# Substitutions in an antibody Fv designed against 3-isopropylmalate dehydratase

The target was 3-isopropylmalate dehydratase from Pseudomonadota.

Target sequence: MRTPLTTVTGAMAVLPETNVNTDAIIPSAWLRSAKADLARGLFGARRFDDAGRERPDFVLNQGPFRSAKILLTGENFGCGSSREAAVWALARFGIRCVLAPSFADIFYENAFRNGVLAGVVDEATRAALAAAVDRHRDAPVFTVDLPGTAIVGPDGDRHTFMVPPHRAGMLIRGDDEIDLTLRHLDAIERHLAKAKLERDWLHDASTDTRQYP

Starting Fv, numbered sequentially along each chain: VH: EVQLQESGPSLVKPSQTLSLTCSVTGDSITSRPWSWIRKFPGNKLEYMGYITQAGSAYYHPSLKSRISITRDTSKNQYYLQLNSVTTEDTATYYCARNILDYWGQGTSVTVSS VL: DIVLTQSPATLSVTPGDSVSLSCRASQSVGDSLHWYQQKSHESPRLLIKYATELQSGIPSRFSGSGSGTDFTLSINSVETEDFGMYFCQQLRSRPRTFGGGTKLEIK

Co-folded model of the target and the binder:
Amino acid sequence: MRTPLTTVTGAMAVLPETNVNTDAIIPSAWLRSAKADLARGLFGARRFDDAGRERPDFVLNQGPFRSAKILLTGENFGCGSSREAAVWALARFGIRCVLAPSFADIFYENAFRNGVLAGVVDEATRAALAAAVDRHRDAPVFTVDLPGTAIVGPDGDRHTFMVPPHRAGMLIRGDDEIDLTLRHLDAIERHLAKAKLERDWLHDASTDTRQYP
Amino acid sequence: EVQLQESGPSLVKPSQTLSLTCSVTGDSITSRPWSWIRKFPGNKLEYMGYITQAGSAYYHPSLKSRISITRDTSKNQYYLQLNSVTTEDTATYYCARNILDYWGQGTSVTVSS
Amino acid sequence: DIVLTQSPATLSVTPGDSVSLSCRASQSVGDSLHWYQQKSHESPRLLIKYATELQSGIPSRFSGSGSGTDFTLSINSVETEDFGMYFCQQLRSRPRTFGGGTKLEIK
């Protein structure tokens, strides 16, 4: 079930490494438990030591970034083996948007299917955003405007990101086939499923009340 | 053009609550952080606090128990409330846009019985 | 709290002099330090942002330098309109703090 997404407002955390793979994002140890805590498992090997204590030098353990909504990172984010749980871990932590110069193809598809915006920024924009986070460390709050494909920083500077229009539409509507079917069974009308058979779409959205497919 | 204007009482009695309004034109109060600053007699500036684009407010620790900064996005206004004032709260109060590139004209507030 | 110490507290000069005002931070603020001018009966005005960036509309006789803990505001050939108070301010860490100010006055 996906929550519709039009804007993401929150702290931007910077993880500048390139080639951050799915095992780094969600280590397999967190996937073997029937009681897997995906929010805790996000970057679990980098966030926690062997005794389960926070590693203080990792960005998501620091001040405002503990509640980050946006992750700014390096090229080829989400590489390695296919692991949809990497996206689930991001979402359960509260990250609804990842910005990077590039993404691994399977991670990119999984993000949009699971209500996480994967926005592409060029290197100049990535560097400017990282600098703005550092300059505003006490309140590194940004707004990502999906319909406008814009990122607005705490000093009012405006940047752009790239996202294919059909993928943006999926996030804005919050569509998925199961979600649409359940709403119709719950409210008992089935012929929205007929519309989905015909057009391959979607959305009902909740931001604070809040695809398609 | 961005403009900020403070409004509220110029005289408040000790132990009462000081309430100020900042009216903003030319920009949205959701575009960036917005601040309250005061200047004491003797030219000392204090950054009282600010409200972020997400609506979270952050306060100077010395004021934390008695300050509130809120907003009304439909009116494009944000507010200062300072409880239990004393004569030491006598100051000129400013609203300002982050990174303090636009300031209101300031409003002089005297706390006196 | 990051303490910003400005020196000198008062600087008496003749128009045409060139001056430097100091701001020292108790710990690193990177380049997240800003300079303001406040003349009598006016609101503060942003002069320099991010230690070195001249704000739009500010005369080029103003300049800023430094990073980390030591910062300088320079005024090349002071004009009569420049007399007043000068403050530095950091926004690197909570709480955000101002320096105690430097008064620039006519000799």
């Amino acid at each position: 079930m996906r929550t519709p997404l039009t804007t993401v407002t929150g702290a931007m955390a910077v993880l500048p490494e390139t080639n951050v793979n799915t095992d780094a994002i969600i280590p397999s140890a967190w996937l073997r438990s029937a009681k897997a805590d995906l929010a805790r498992g996000l970057f679990g090997a980098r966030r926690f030591d062997d005794a389960g204590r926070e590693r203080p030098d990792f960005v998501l353990n620091q001040g405002p970034f503990r509640s980050a909504k946006i992750l700014l990172t390096g090229e080829n984010f989400g590489c390695g083996s296919s692991r949809e749980a990497a996206v689930w871990a991001l979402a359960r932590f509260g990250i609804r948007c990842v910005l990077a110069p590039s993404f691994a193809d399977i991670f990119y598809e999984n993000a949009f299917r699971n209500g996480v915006l994967a926005g592409v920024v060029d290197e100049a924009t990535r560097a400017a955003l990282a600098a703005a986070v550092d300059r505003h460390r006490d309140a590194p709050v940004f707004t990502v405007d999906l319909p406008g494909t814009a990122i607005v920083g705490p000093d009012g500077d405006r940047h752009t990101f790239m996202v294919p229009p059909h993928r943006a539409g999926m996030l804005i509507r919050g569509d998925d086939e199961i979600d649409l079917t359940l709403r119709h069974l719950d409210a008992i009308e089935r012929h929205l499923a007929k519309a989905k058979l015909e057009r391959d779409w979607l959305h009902d959205a909740s931001t604070d009340t809040r695809q398609y497919p | 053009e961005v403009q900020l204007q403070e409004s509220g009482p110029s005289l408040v009695k000790p132990s009462q609550t000081l309430s100020l309004t900042c009216s903003v034109t030319g920009d949205s109060i959701t575009s960036r952080p917005w601040s309250w600053i005061r200047k004491f007699p003797g030219n000392k500036l204090e950054y009282m606090g600010y409200i972020t684009q997400a609506g979270s407010a952050y306060y100077h620790p010395s004021l934390k128990s008695r300050i509130s900064i809120t907003r009304d996005t439909s009116k494009n206004q944000y507010y200062l409330q300072l409880n239990s004032v004393t004569t030491e709260d006598t100051a000129t109060y400013y609203c300002a846009r982050n990174i303090l590139d636009y300031w209101g004209q300031g409003t002089s507030v005297t706390v006196s019985s | 709290d990051i303490v910003l110490t400005q020196s000198p507290a008062t600087l008496s000069v003749t128009p045409g002099d060139s001056v430097s005002l100091s701001c020292r931070a108790s710990q690193s603020v990177g380049d997240s330090l800003h300079w303001y001018q406040q003349k009598s009966h006016e609101s503060p005005r942003l002069l320099i942002k991010y230690a070195t960036e001249l704000q739009s509309g500010i005369p080029s006789r103003f300049s800023g330098s430094g990073s980390g803990t030591d910062f300088t505001l320079s005024i090349n050939s002071v004009e009569t309109e420049d007399f007043g108070m000068y403050f530095c301010q950091q926004l690197r860490s909570r709480p955000r703090t101002f320096g105690g100010g430097t008064k620039l006055e006519i000799k």

All structures and outcomes here come from computed predictions, not from measurements of structure or affinity.

## Light-chain R96K

Light-chain R96K was strongly disfavored by the calculation relative to the starting design, which served as the first template. R96, in CDR-L3, had rested against target loop residue D138 and formed a salt bridge with it. With lysine there, the model could not place the Fv reliably on the target. Lysine keeps the positive charge but lacks arginine's flat guanidinium group, which can meet both oxygens of a carboxylate. That geometry probably mattered along with the charge.

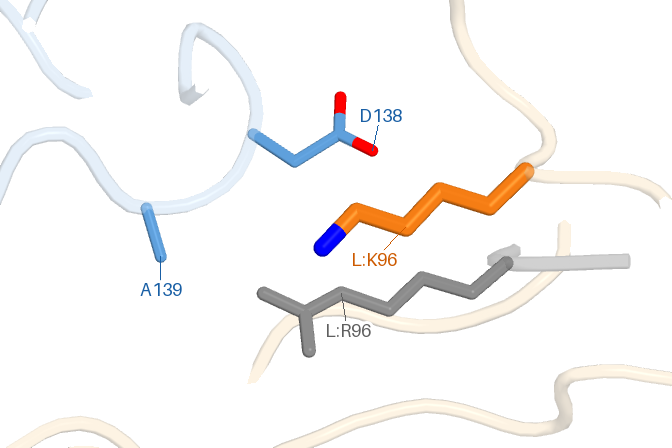
Light-chain R96K beside target D138 and A139, with the old side chain in gray, the new one in orange and target residues in blue. Here and below, any dashes link polar atoms that lie close in one sampled model; some don't hold up in repeat predictions, and the text doesn't count them.

## Light-chain E53G

Light-chain E53G left predicted binding essentially unchanged. E53, in CDR-L2, had formed a salt bridge with the target's helical R135, whereas glycine made no consistent contact. Heavy-chain R32 also stopped packing against target P154. Since light-chain D31 paired with R135 as well, the bridge from E53 may have been redundant. The template kept E53.

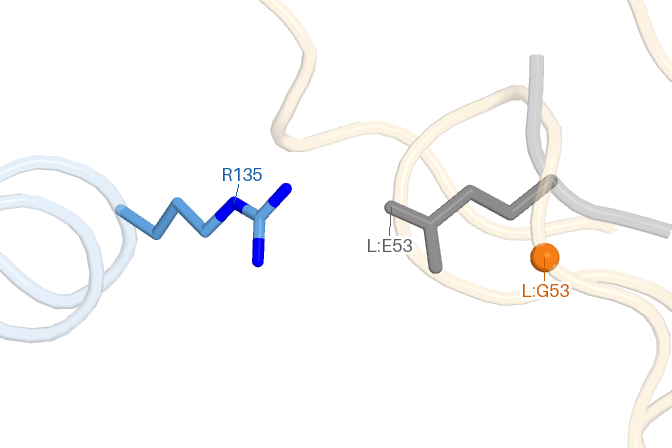
Light-chain E53G and target R135.

## Heavy-chain N98R

The model judged heavy-chain N98R much less likely to bind than the template. N98, in CDR-H3, had hydrogen-bonded to the backbone of target P154, and the arginine design had no dependable bound structure. A positive charge might seem suited to the neighboring target D155, but arginine is far longer than asparagine. It probably could not fit where a short amide had reached the backbone. N98 was retained.

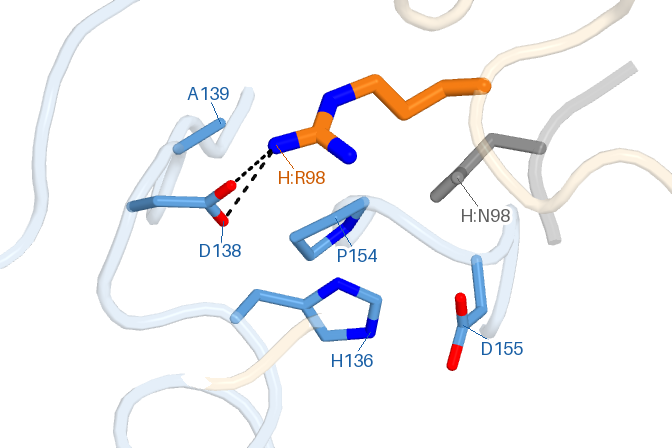
Heavy-chain N98R with target H136, D138, A139, P154 and D155.

## Light-chain R94N

Light-chain R94N was predicted to weaken binding greatly. From CDR-L3, R94 had lain against target D138 and hydrogen-bonded to its backbone. After the substitution, the arrangement of the complex became uncertain. Asparagine can also donate hydrogen bonds, but it may have been too short to reach, and it removed a positive charge next to an acidic residue. The template was unchanged.

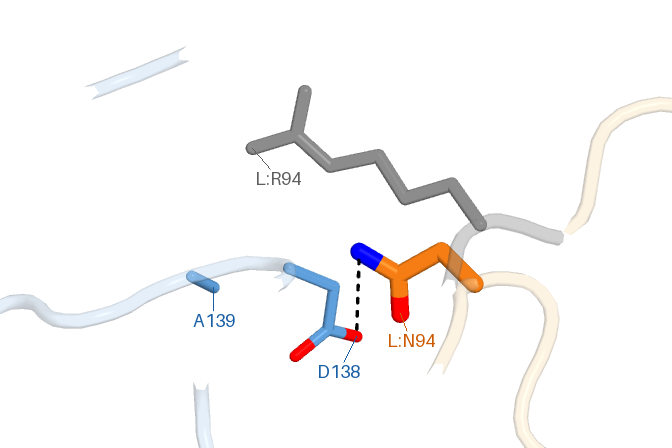
Light-chain R94N near target D138 and A139.

## Light-chain L91I

Light-chain L91I was inferior to the template by the score. L91, in CDR-L3, had packed against target H136, while the isoleucine design yielded no reliable docking from which to read contacts. The two residues are alike in size and hydrophobicity, which points to shape. Isoleucine branches at the β-carbon, and that bulk close to the backbone may have disturbed the loop that also carries light-chain R92, R94 and R96. It was not kept.

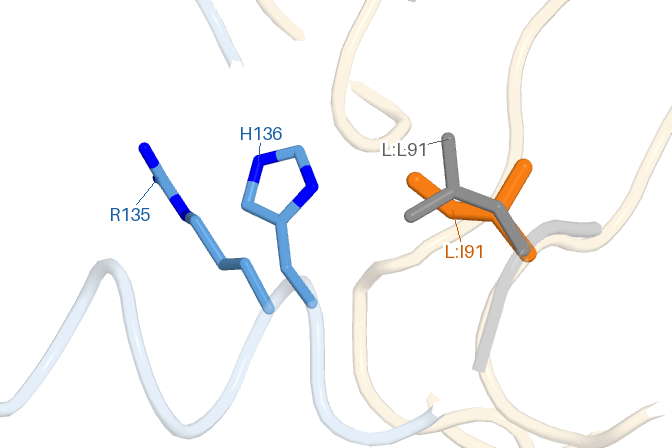
Light-chain L91I, superimposed on the template's bound structure, with target R135 and H136.

## Light-chain L91F

The calculation favored light-chain L91F, and this design became the template. Leucine had packed only against target H136, whereas phenylalanine reached both H136 and R135. Elsewhere, heavy-chain I99 came to rest against target D155. An aromatic ring can lie comfortably against histidine and arginine side chains, and phenylalanine has no β-branch. Because contacts changed on both chains, the gain may have reflected how the surrounding loops settled as much as the ring itself.

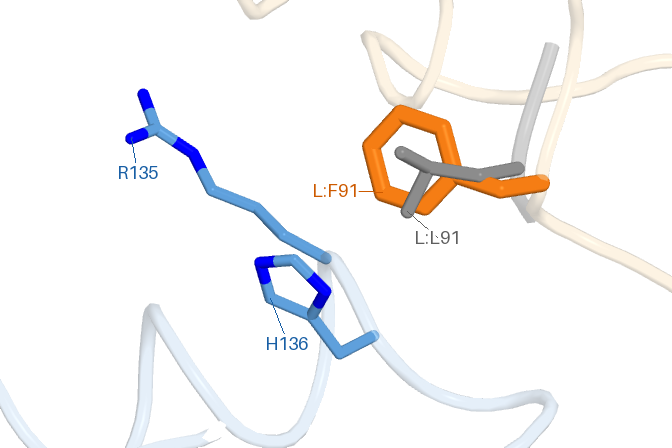
Light-chain L91F with target R135 and H136.

## Heavy-chain I99P

Heavy-chain I99P was predicted to weaken binding relative to the F91 template. I99, in CDR-H3, had packed against target D155, and proline kept no lasting contact with the target. Proline also removes a backbone NH and restricts the chain, here directly beside heavy-chain N98. Either the lost packing or the constraint on this short loop could have been responsible. I99 stayed.

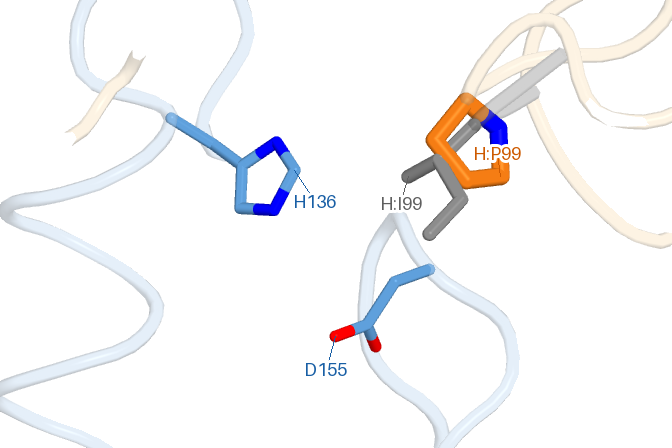
Heavy-chain I99P near target H136 and D155.

## Light-chain D31E

With light-chain D31E, the design was about as likely to bind as the template, by the model. D31, in CDR-L1, had both packed against target R135 and formed a salt bridge with it. Glutamate preserved the bridge without the packing, and heavy-chain R32 lost its hydrogen bond to the backbone of target D155. The flexible R135 side chain apparently accommodated either length of acid. With nothing gained, D31 remained.

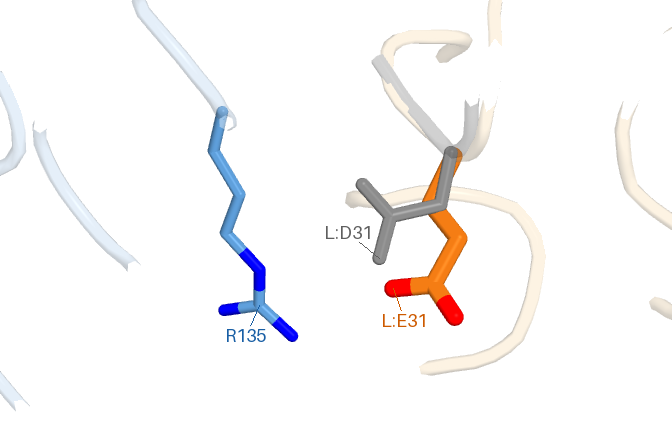
Light-chain D31E and target R135.

## Heavy-chain Q53W

By the score, heavy-chain Q53W was far inferior to the template. Q53, in CDR-H2, had packed against V141 in a target strand and hydrogen-bonded to its backbone. The tryptophan design had no well-defined placement on the target. Glutamine's slender, flexible side chain can bring an amide to exposed backbone groups. A bulky, rigid indole probably could not reproduce that bond, whatever hydrophobic surface it offered the valine. The template kept Q53.

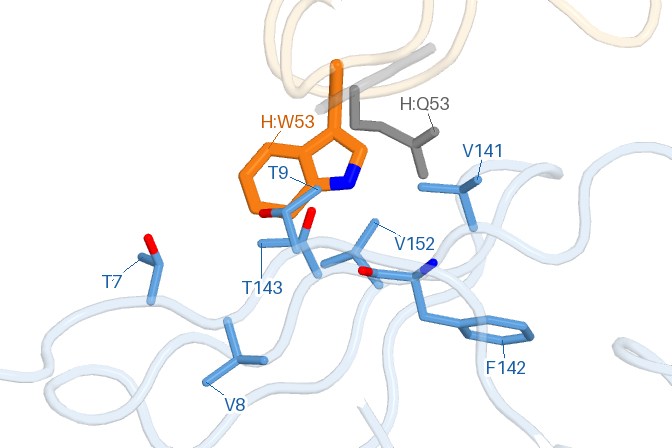
Heavy-chain Q53W, superimposed on the template's bound structure, among target residues including T9, V141, T143 and V152.

## Light-chain R92I

Light-chain R92I made binding much less likely, according to the model. In the template, this CDR-L3 arginine had formed a salt bridge with the target's helical D134, hydrogen-bonded to the D134 backbone and packed against target R137. No trustworthy complex emerged with isoleucine. A short hydrocarbon side chain can supply neither the charge nor the hydrogen bond, so the design probably lost an anchor at this helix. R92 was retained.

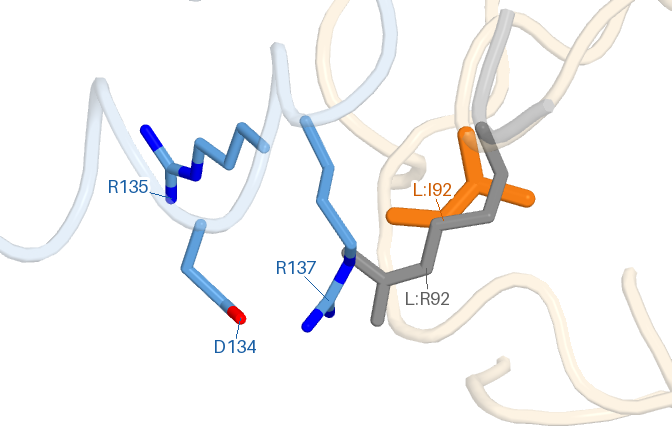
Light-chain R92I with target D134, R135 and R137.

## Light-chain R96Y

The calculation strongly disfavored light-chain R96Y. R96 had supplied the salt bridge to target D138, and with tyrosine the model did not settle on a convincing binding mode. A phenolic hydroxyl can hydrogen-bond to a carboxylate, but it is uncharged and held on a rigid ring. Together with the lysine result, this suggested that the position needed both arginine's charge and its shape. The template stood.

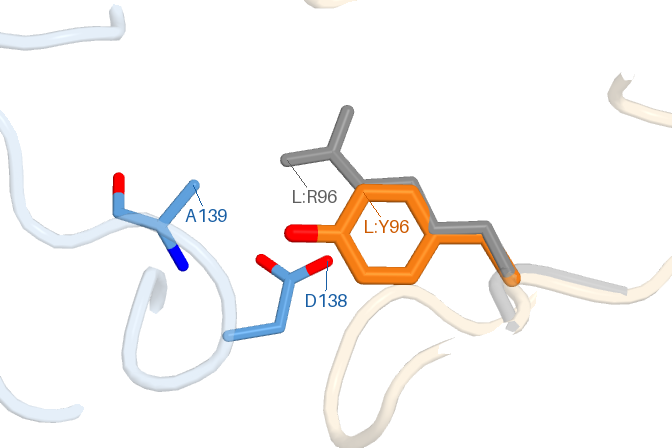
Light-chain R96Y, superimposed on the template's bound structure, beside target D138 and A139.

## Heavy-chain S31E

Heavy-chain S31E was predicted to weaken binding. S31, in CDR-H1, had only grazed target V152 and G153. Glutamate brushed V152 and R158 of the target without forming a salt bridge to that arginine. Meanwhile, the adjacent heavy-chain R32 lost its hydrogen bond to the backbone of target D155. That bond had also disappeared with light-chain D31E at no evident cost, so it was an incomplete explanation. An unpaired charge near the acidic D155 loop may have contributed. S31 was kept.

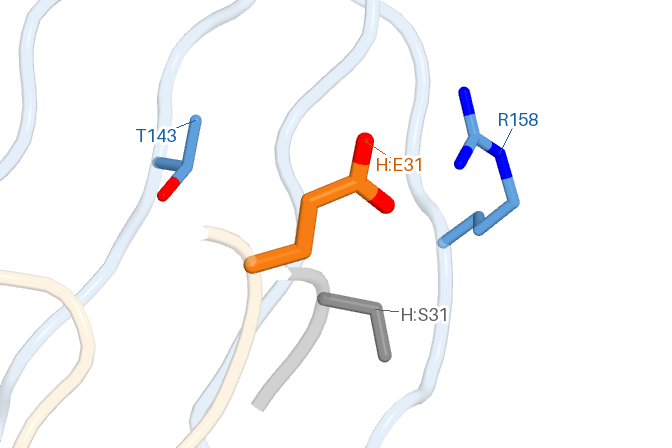
Heavy-chain S31E with target T143 and R158.

## Heavy-chain P33L

Heavy-chain P33L was superior by the score and was carried forward, giving a template with heavy-chain L33 and light-chain F91. P33, in CDR-H1, had packed against target P154. Leucine gave up that contact and made only a glancing one with target A139, so the contacts did not explain the improvement. Removing the proline ring may have let the binder's backbone adopt a better-fitting conformation.

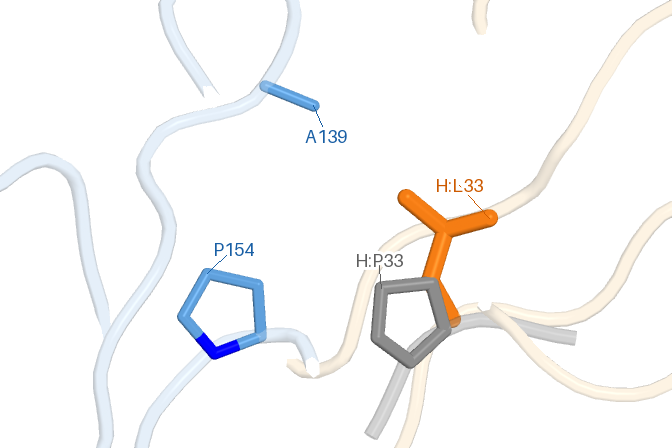
Heavy-chain P33L with target A139 and P154.

## Light-chain R96A

On the new template, light-chain R96A was predicted to weaken binding sharply. R96 had packed against target D138 and paired with its charge, and the alanine design could not be docked with any certainty. A methyl group is unlikely to crowd anything. This result therefore suggested that arginine made a contribution of its own, and that the trouble with lysine and tyrosine went beyond clashes. R96 stayed.

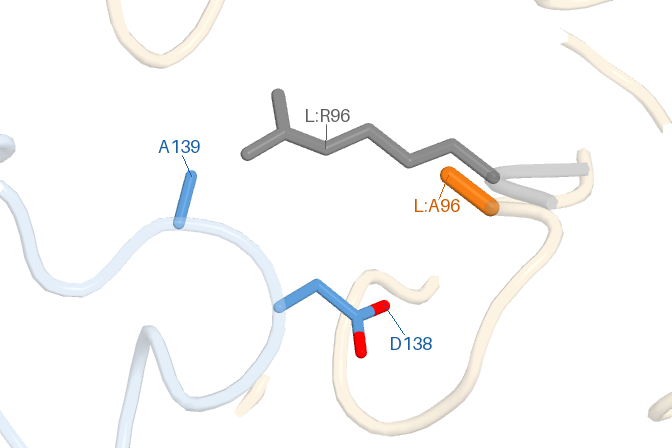
Light-chain R96A beside target D138 and A139.

## Light-chain F91S

Light-chain F91S was predicted to strengthen binding, and it joined heavy-chain L33 in the template. F91 had packed against target H136, while serine lay only loosely against target R135 and D138. The new contacts appeared around target D155, which gained a hydrogen bond from heavy-chain N98 and packing from light-chain Y50 while losing its contact with heavy-chain I99.

The smaller side chain may have allowed these neighbors to close in on D155. Direct packing from position 91 evidently was not required in this template. Phenylalanine had improved on leucine, serine had improved on phenylalanine, and isoleucine had done worse than leucine, so there was no simple trend with size. The position more plausibly acted by adjusting the fit of its surroundings.

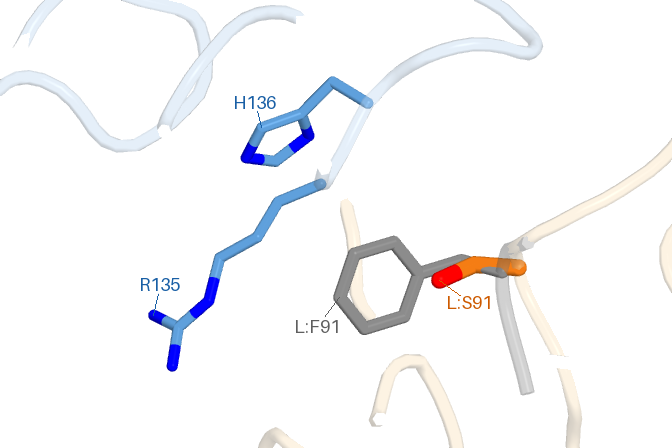
Light-chain F91S with target R135 and H136.

## Light-chain R96Y on the S91 template

In this background, light-chain R96Y was far inferior by the score. This time the modelled complex showed what changed. The salt bridge from R96 to target D138 gave way to marginal contact from tyrosine. Light-chain R94 picked up a salt bridge and a backbone hydrogen bond to D138, but heavy-chain Y50 lost its hydrogen bonds to both the side chain and the backbone of that residue. Heavy-chain A54 also came away from target T9.

A replacement salt bridge was thus not enough. R96 may have helped hold D138 where residues from both Fv chains could engage it. The template kept the arginine.

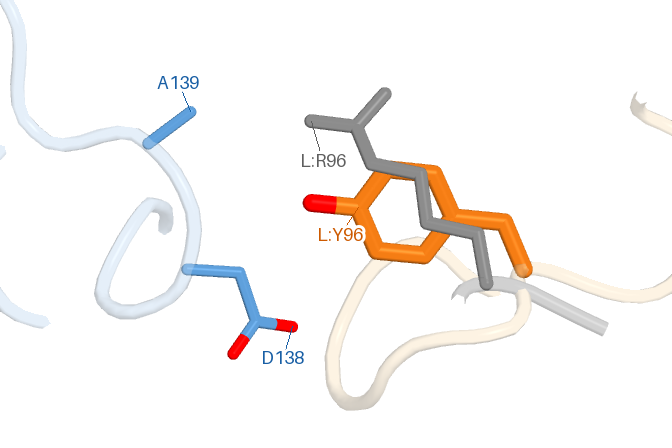
Light-chain R96Y in the S91 background, beside target D138 and A139.

## Heavy-chain Q53W on the S91 template

Heavy-chain Q53W was strongly disfavored by the calculation on this template too. Q53 had still been packing against target V141 and hydrogen-bonding to its backbone, and tryptophan again left the position of the Fv unresolved. The changes at heavy-chain 33 and light-chain 91 had apparently done nothing to accommodate an indole at this strand. Q53 was retained.

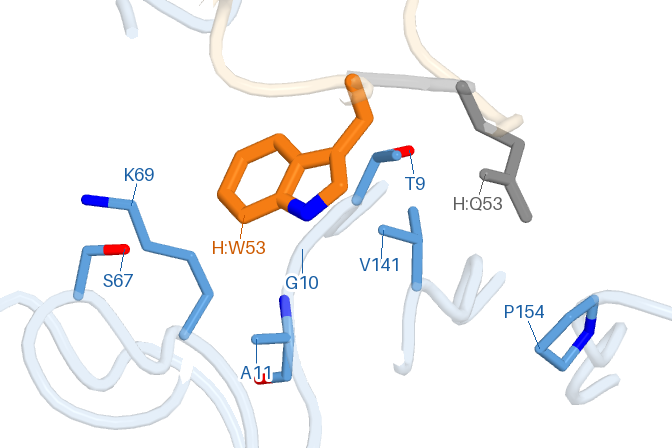
Heavy-chain Q53W in the S91 background, with target residues including T9, V141 and P154.

## The best design

The best design was heavy-chain P33L + light-chain L91S, with the serine reached by way of phenylalanine. It was predicted to bind far more strongly than the starting Fv, and its interface was modelled with confidence.

Final Fv: VH: EVQLQESGPSLVKPSQTLSLTCSVTGDSITSRLWSWIRKFPGNKLEYMGYITQAGSAYYHPSLKSRISITRDTSKNQYYLQLNSVTTEDTATYYCARNILDYWGQGTSVTVSS VL: DIVLTQSPATLSVTPGDSVSLSCRASQSVGDSLHWYQQKSHESPRLLIKYATELQSGIPSRFSGSGSGTDFTLSINSVETEDFGMYFCQQSRSRPRTFGGGTKLEIK

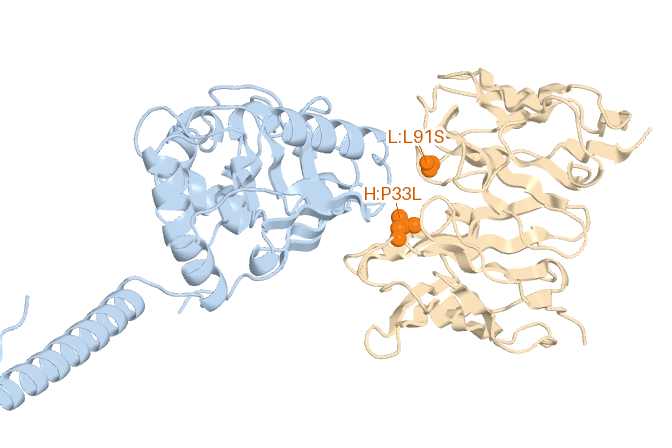
The whole final complex, with the target in pale blue, the Fv in pale orange and the side chains that differ from the start as orange spheres.

## What the predictions favored at this site

The predictions favored CDR-L3 arginines facing the target's acids: light-chain R92 at D134, and light-chain R94 and R96 at D138. Every replacement of these was strongly disfavored, including lysine at 96. Heavy-chain Y50 also hydrogen-bonded to D138 and packed against target A139, although it was never varied.

Exposed target backbone was best served by the amides of heavy-chain Q53, at V141, and heavy-chain N98, at P154, with N98 also reaching D155. Heavy-chain T52 and A54 added packing against target V141 and T9, respectively. Target R135 was met by the acidic light-chain D31 and E53, where the model tolerated lengthening the first or removing the second. Light-chain Y50, also untested, spanned target R135, H136 and D155.

Both retained gains came from residues that hardly touched the target, leucine at heavy-chain 33 and serine at light-chain 91, so positions beside the main contacts appeared to offer the most room for improvement. The predictions argued against replacing the CDR-L3 arginines, and against tryptophan at heavy-chain 53 or arginine at heavy-chain 98. Less strongly, they disfavored isoleucine at light-chain 91, proline at heavy-chain 99 and glutamate at heavy-chain 31.